Researcher: The target is a TolC family protein from a Deltaproteobacteria bacterium: MILLLSALLSGPAAAAPGWTQILPLGVPQLAQGRPKPALIFGAPQLLGAAASTWAITEMREATFAGDVDRELNFRLISMGTVSFTAAFWFASVVESANHAEQAQAQAQAAMAWQSSRVELTSSVSER

The starting minibinder is: SEVEEAAAEGEAAKEELSEAEASGEASPSEMRRLTIKVAAKKLKHFLKSFDAYLNEGSFLGKHNQ

In silico complex, binder last:
């Protein structure tokens, strides 16, 4: 039981800092210190994963029972719930990447401004 | 197979992102692009794996392509 929690913790520890952006369940936004976006993206993924697990389980039970109509119904439901979960995950990745880009752009613009001042000073002294 | 090929694409994209991050020379927009590229490749692999799963063990899966 605790080994499953260790596997989850090992996931973030095994990834470079940028890898947190592809993690599911709102983890990227939590890593950015942003709990509201974490909930907005994470809750649909959790609910979608639960619905997907339920639908796939029902589909498999229908297969074993030979219930063709029920299997088809839950197969289609699972395709929808898996797609829904994946869409929120991907949106979460894009959202967290956009936030990181803005933060990095601000930091790099400040450094570029400092480097530009040094280069401009050197250019003036060359003349 | 398509599943294995997609997995390899995802790992290649992860390596590209890791190299860019370690170098520190990539622009913020390039880092964003690489991150989204990794996510897209992993999504492709996941969806192909799910499709393969759906077709593997059901009566409908055997008759539907």
């Amino acid at each position: 039981m605790i080994l499953l929690l260790s596997a989850l913790l090992s996931g973030p520890a095994a990834a470079a800092p940028g890898w947190t952006q592809i993690l599911p369940l709102g983890v990227p936004q939590l890593a950015q210190g942003r709990p509201k976006p974490a909930l907005i993206f994470g809750a649909p993924q959790l609910l979608g994963a639960a619905a997907s697990t339920w639908a796939i389980t029902e589909m498999r039970e229908a297969t074993f029972a030979g219930d063709v109509d029920r299997e088809l119904n839950f197969r289609l439901i699972s395709m929808g719930t898996v797609s829904f979960t994946a869409a929120f995950w991907f949106a979460s990745v894009v959202e967290s990447a956009n936030h990181a880009e803005q933060a990095q752009a601000q930091a790099q613009a400040a450094m570029a401004w400092q480097s530009s001042r040094v280069e401009l000073t050197s250019s003036v002294s060359e003349r | 197979s398509e599943v294995e090929e997609a997995a390899a694409e995802g790992e290649a994209a992860k390596e590209e992102l890791s190299e860019a991050e370690a170098s520190g020379e990539a622009s913020p927009s390039e880092m964003r692009r690489l991150t989204i590229k990794v996510a897209a490749k992993k999504l492709k692999h996941f969806l192909k794996s799910f499709d393969a799963y759906l077709n593997e063990g059901s009566f409908l899966g055997k008759h539907n392509q």

Every structure and outcome here is predicted from a modelled interface, not measured. What happens in the first round, with F50H and S58Y?

Modeller: The pair is predicted to destabilize the complex greatly. Phe50, in the binder's second helix, rests against target Ile56, Ser78, Met79 and Val82, while loop residue Ser58 hydrogen-bonds to target Glu71 and Arg75. Neither replacement holds a contact, and the binder shifts. Polar histidine probably suits that greasy patch poorly, though either edit could contribute.

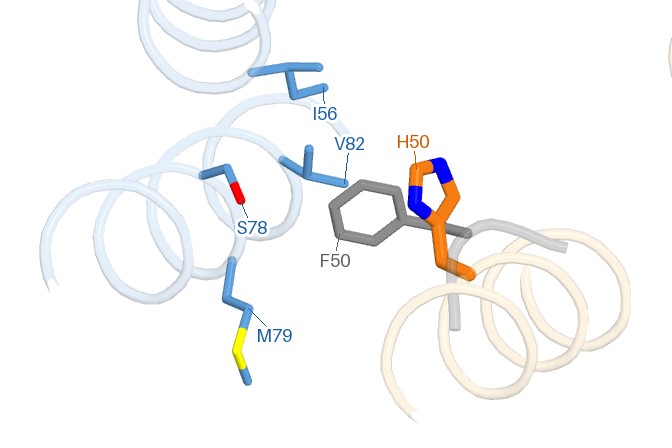
F50H, with the old side chain in gray, the new in orange, and target Ile56, Ser78, Met79 and Val82 in blue. The close-ups each come from a single predicted structure, whose polar contacts are dashed; the text counts only contacts that most of the models share.

Researcher: What about R32E with L43I, both in the second helix?

Modeller: They come out behind the starting design in the prediction. Binder Arg32 forms a salt bridge with target Glu101 and a hydrogen bond with Asn98. Glutamate loses both and puts two negative charges together, a likely cost. Ile43 keeps the leucine's contact with target Trp89 and adds Phe90.

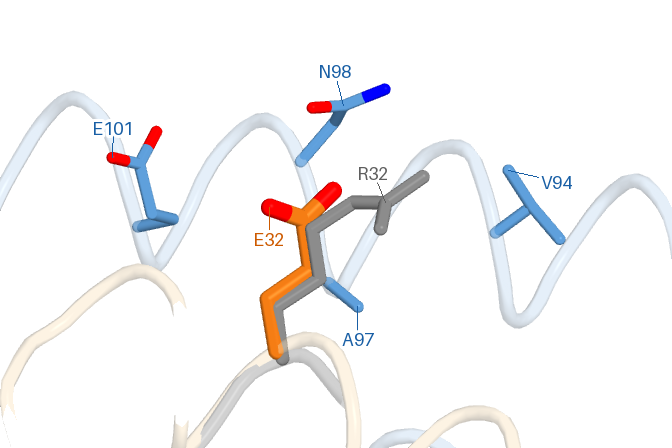
R32E beside target Val94, Ala97, Asn98 and Glu101.

Researcher: And S58G alone?

Modeller: It is predicted to be neutral and is not kept. Glycine gives up the hydrogen bonds to target Glu71 and Arg75, so these seem dispensable, or are offset by binder Tyr53 reaching target Met59.

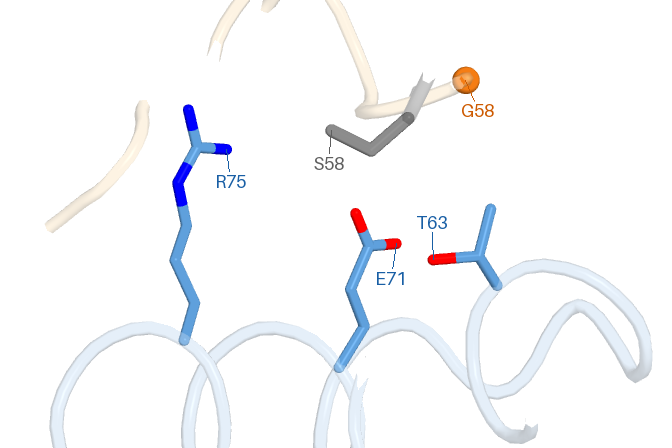
S58G with target Thr63, Glu71 and Arg75.

Researcher: How do K14I and M31I fare, one in each helix?

Modeller: They come out level in the prediction, so the starting design stays. Lys14 only grazes target Trp19, as Met31 does target Gln104, and neither isoleucine finds a lasting partner.

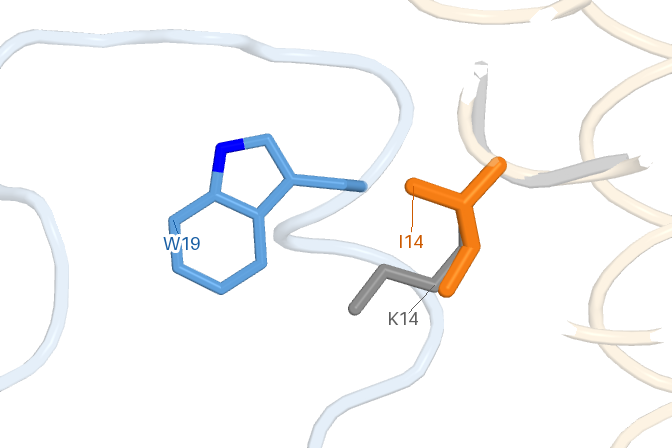
K14I near target Trp19.

Researcher: What of S27Q and P28Q, where the second helix begins?

Modeller: They are expected to hurt badly, and the binder can no longer be placed reliably. Ser27 has no stable contact, but Pro28 lies against target Glu101, Gln104, Ala105 and Gln108. Its rigid ring may both supply packing and help start the helix.

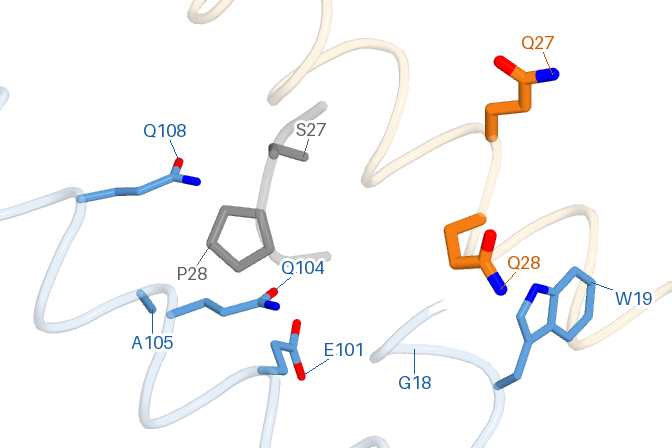
P28Q and S27Q laid onto the earlier pose, with target Glu101, Gln104, Ala105 and Gln108.

Researcher: Next, R32K with A40G?

Modeller: This pair is predicted to be strongly deleterious, leaving no trustworthy binding arrangement. Lysine keeps the charge but may not span target Asn98 and Glu101 as arginine does. Ala40 only brushes target Phe90, though glycine there could loosen the binder's helix.

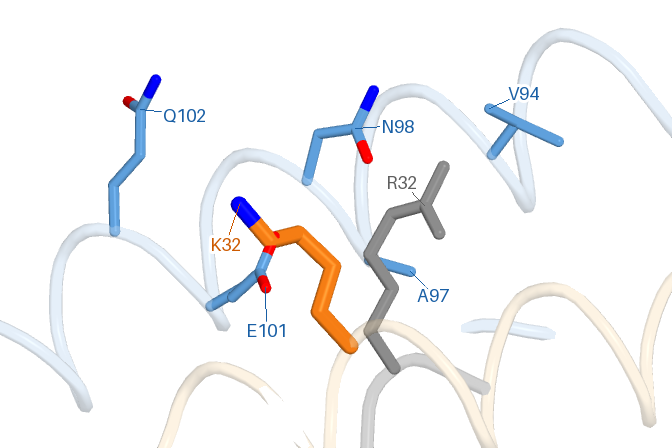
R32K laid onto the earlier pose, with target Ala97, Asn98 and Glu101.

Researcher: And R32Q with the same A40G?

Modeller: That is expected to hurt relative to the start, though less severely. Gln32 keeps the hydrogen bond to target Asn98 but loses the salt bridge to Glu101. Since glutamine fares better than lysine alongside the same glycine, positive charge alone seems insufficient at this position.

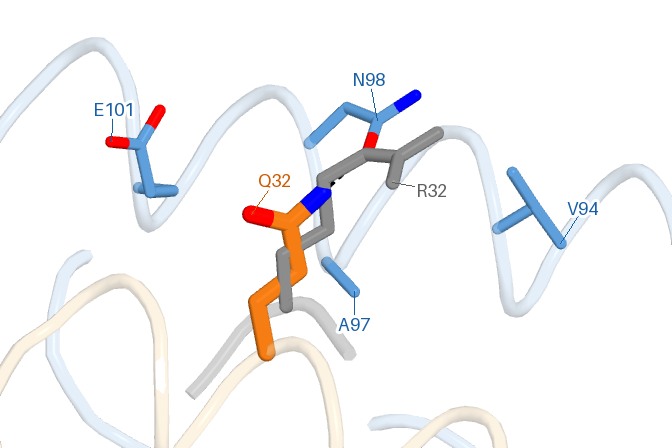
R32Q among target Val94, Ala97, Asn98 and Glu101.

Researcher: What do T35V and G57D do?

Modeller: They are predicted to stabilize the complex, giving a new best design so far. In the second helix, Thr35 touches target Gln21, whereas Val35 sits against target Pro17 and Gly18. Binder Met31 and Arg32 also reach that proline, although binder Glu21 loses its hydrogen bond to the Gly18 backbone. Loop residue Asp57 makes no lasting contact. Nonpolar packing around the proline is a plausible reason, but the edits are never separated.

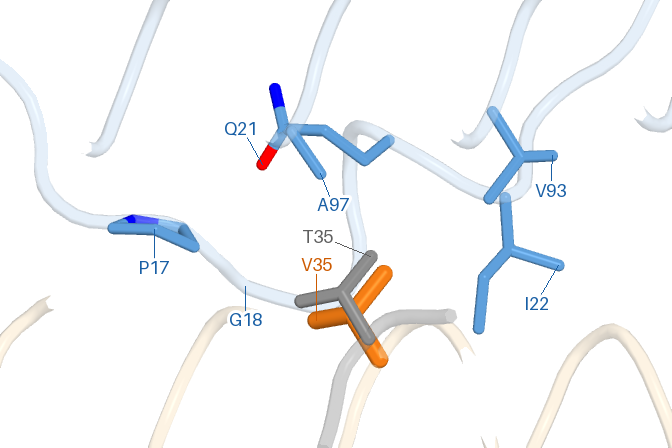
T35V with target Pro17, Gly18, Gln21 and Ile22.

Researcher: On that design, how about F50H with S58G?

Modeller: The prediction puts them behind. His50 retains target Met79 and Val82 but loses Ile56 and Ser78. Ser58 has no steady partner by now, and S58G alone was neutral earlier, so suspicion falls on the smaller, more polar ring.

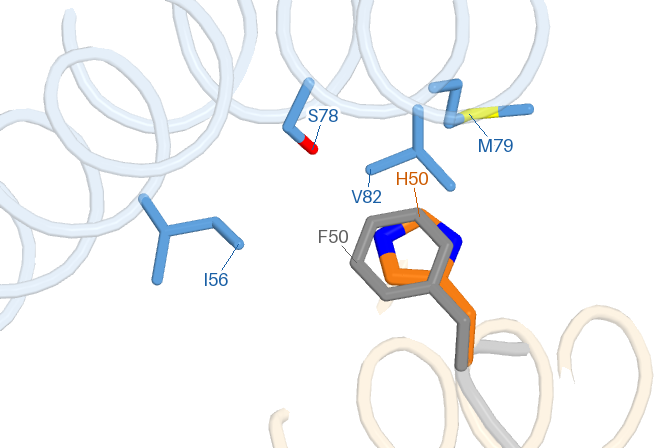
F50H facing target Ile56, Ser78, Met79 and Val82.

Researcher: What about E15A, in the first helix?

Modeller: It is predicted to be beneficial and is carried forward. Neither side chain engages the target, so direct contacts do not explain this. Elsewhere, binder Tyr53 gains target Met59, and binder Leu60 gains target Thr63 and Gly66. Alanine favors helices and might act indirectly.

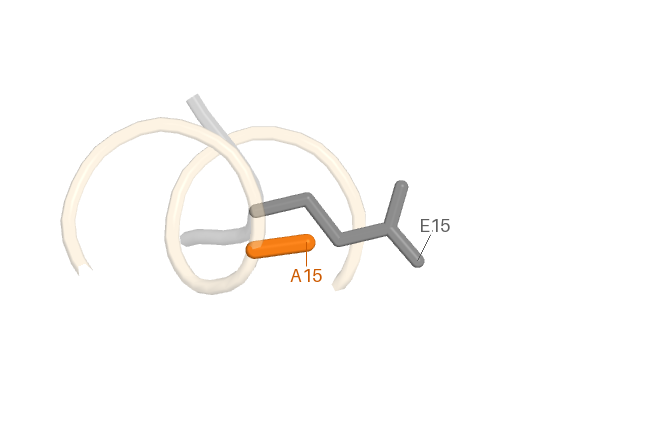
E15A, with no target residue close enough to draw.

Researcher: And K42L, in the second helix?

Modeller: It is expected to hurt. Lysine and leucine both merely skim target Ile22 and Trp89, so the local contacts explain little. Farther off, binder Met31, Arg32 and Val35 all lose target Pro17, which may outweigh new contacts from the first helix.

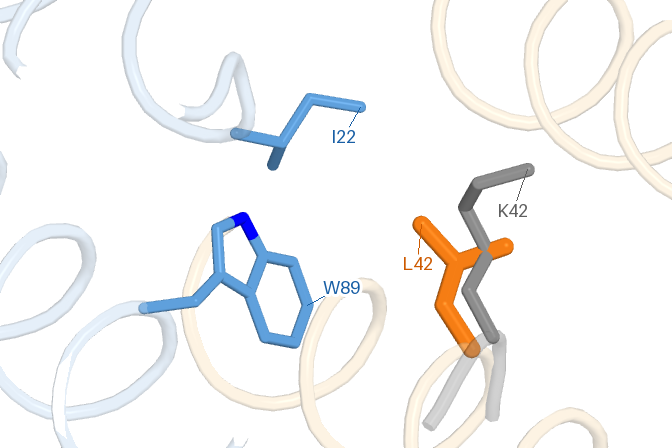
K42L near target Ile22 and Trp89.

Researcher: How does A39D fare, in the same helix?

Modeller: It is predicted to destabilize the complex severely, with no dependable placement of the binder. Ala39 nestles among target Trp89, Phe90 and Val93. Aspartate would probably bury a larger, charged group there with nothing to neutralize it.

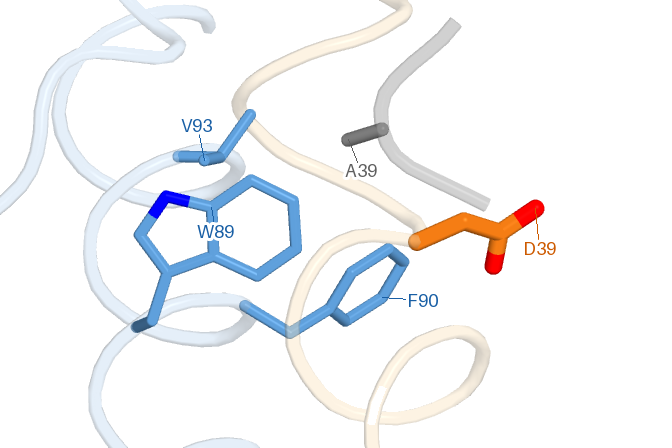
A39D laid onto the earlier pose, with target Trp89, Phe90 and Val93.

Researcher: What happens with F50M and F59Y?

Modeller: They come out far behind in the prediction. Met50 keeps target Met79 and Val82 but loses Ser78. In the binder's loop, Phe59 contacts target Met59, Arg60, Thr63 and Glu71, while tyrosine retains only Glu71. Losing one ring and adding a hydroxyl to the other could each disturb the fit.

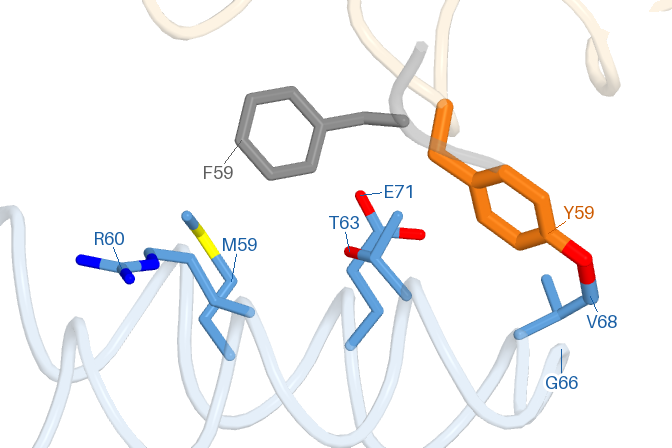
F59Y with target Met59, Arg60, Thr63 and Glu71.

Researcher: And S29N with F50W?

Modeller: These are predicted to be deleterious. Binder position 29 hardly reaches target Glu101 either way. Trp50 trades target Met79 for Ile56, binder Phe59 and Leu60 lose some packing, and Arg32 loses its hydrogen bond to target Asn98. Tryptophan may be too bulky to seat as phenylalanine does.

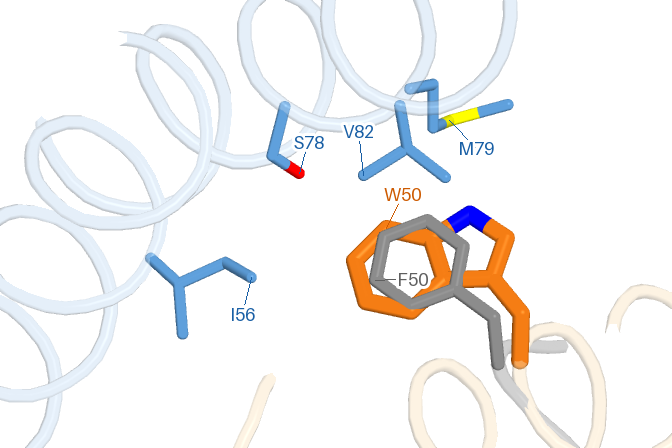
F50W beside target Ile56, Ser78, Met79 and Val82.

Researcher: What about G10L with S58G?

Modeller: They are expected to help, and both join the best design so far. Position 10, in the first helix, stays off the target, and position 58 still only grazes target Thr63. Binder Lys42 gains target Trp89, and binder Leu60 gains target Asp67. Given the earlier neutral S58G, leucine may be steadying the helix in place of flexible glycine, though G10L is never tried alone.

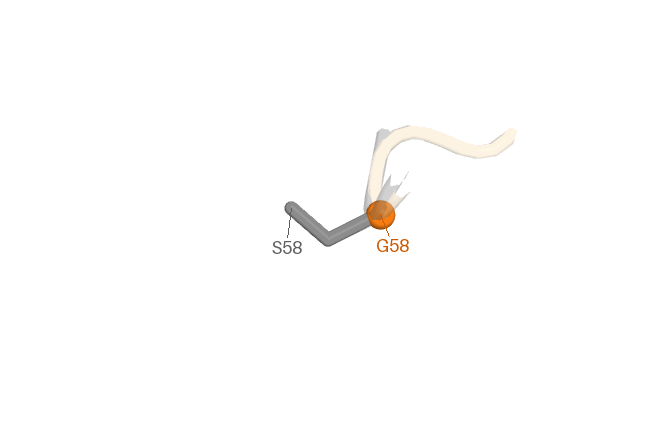
S58G, with no target residue near enough to draw.

Researcher: How do L17M and L43V do?

Modeller: They are predicted to be neutral and are not kept. Met17, in the first helix, holds on to target Trp19 and adds Gly18. Val43 keeps target Phe90 and adds Trp89. Both stay hydrophobic, and gains and losses elsewhere appear to balance.

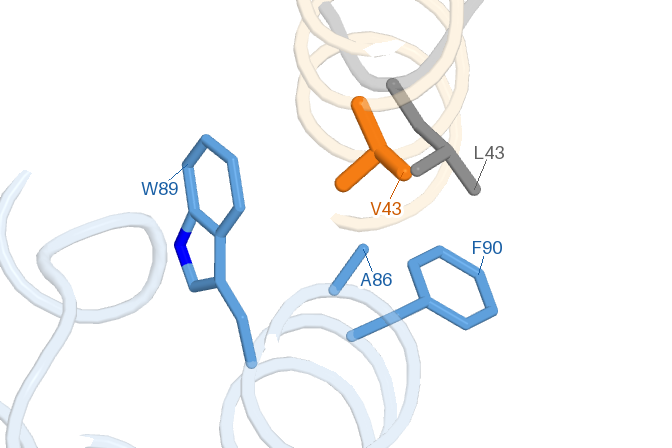
L43V with target Ala86, Trp89 and Phe90.

Researcher: Which design is best overall?

Modeller: The one carrying G10L, E15A, T35V, G57D and S58G. It comes out far ahead of the start in the prediction, with a confidently modelled interface: SEVEEAAAELEAAKAELSEAEASGEASPSEMRRLVIKVAAKKLKHFLKSFDAYLNEDGFLGKHNQ

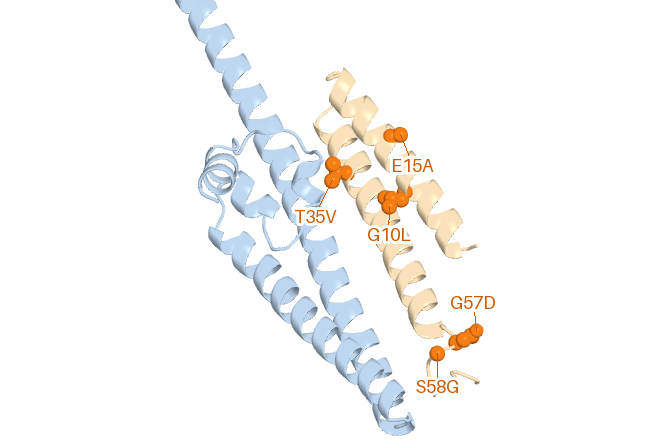
The final complex, with the target pale blue, the binder pale orange and the changed side chains as orange spheres.

Researcher: So what does this target want from a binder?

Modeller: The predictions favor a largely nonpolar second helix, with small Ala39 against target Trp89, Phe90 and Val93, Phe50 on target Met79 and Val82, and Val35 by target Pro17. Near the helix's start they favor Pro28, plus Arg32 bonding to target Asn98 and Glu101. In the binder's loop, Phe59 and Leu60 supply packing, and the backbone hydrogen-bonds to target Glu71. Helix-friendly residues at binder positions 10 and 15 appear useful, while 17 and 43 tolerate a conservative hydrophobic exchange.

The predictions argue against aspartate at 39 and leucine at 42. They also disfavor glycine at 40 and replacing Pro28, Arg32, Phe50 or Phe59, although that evidence comes from paired edits.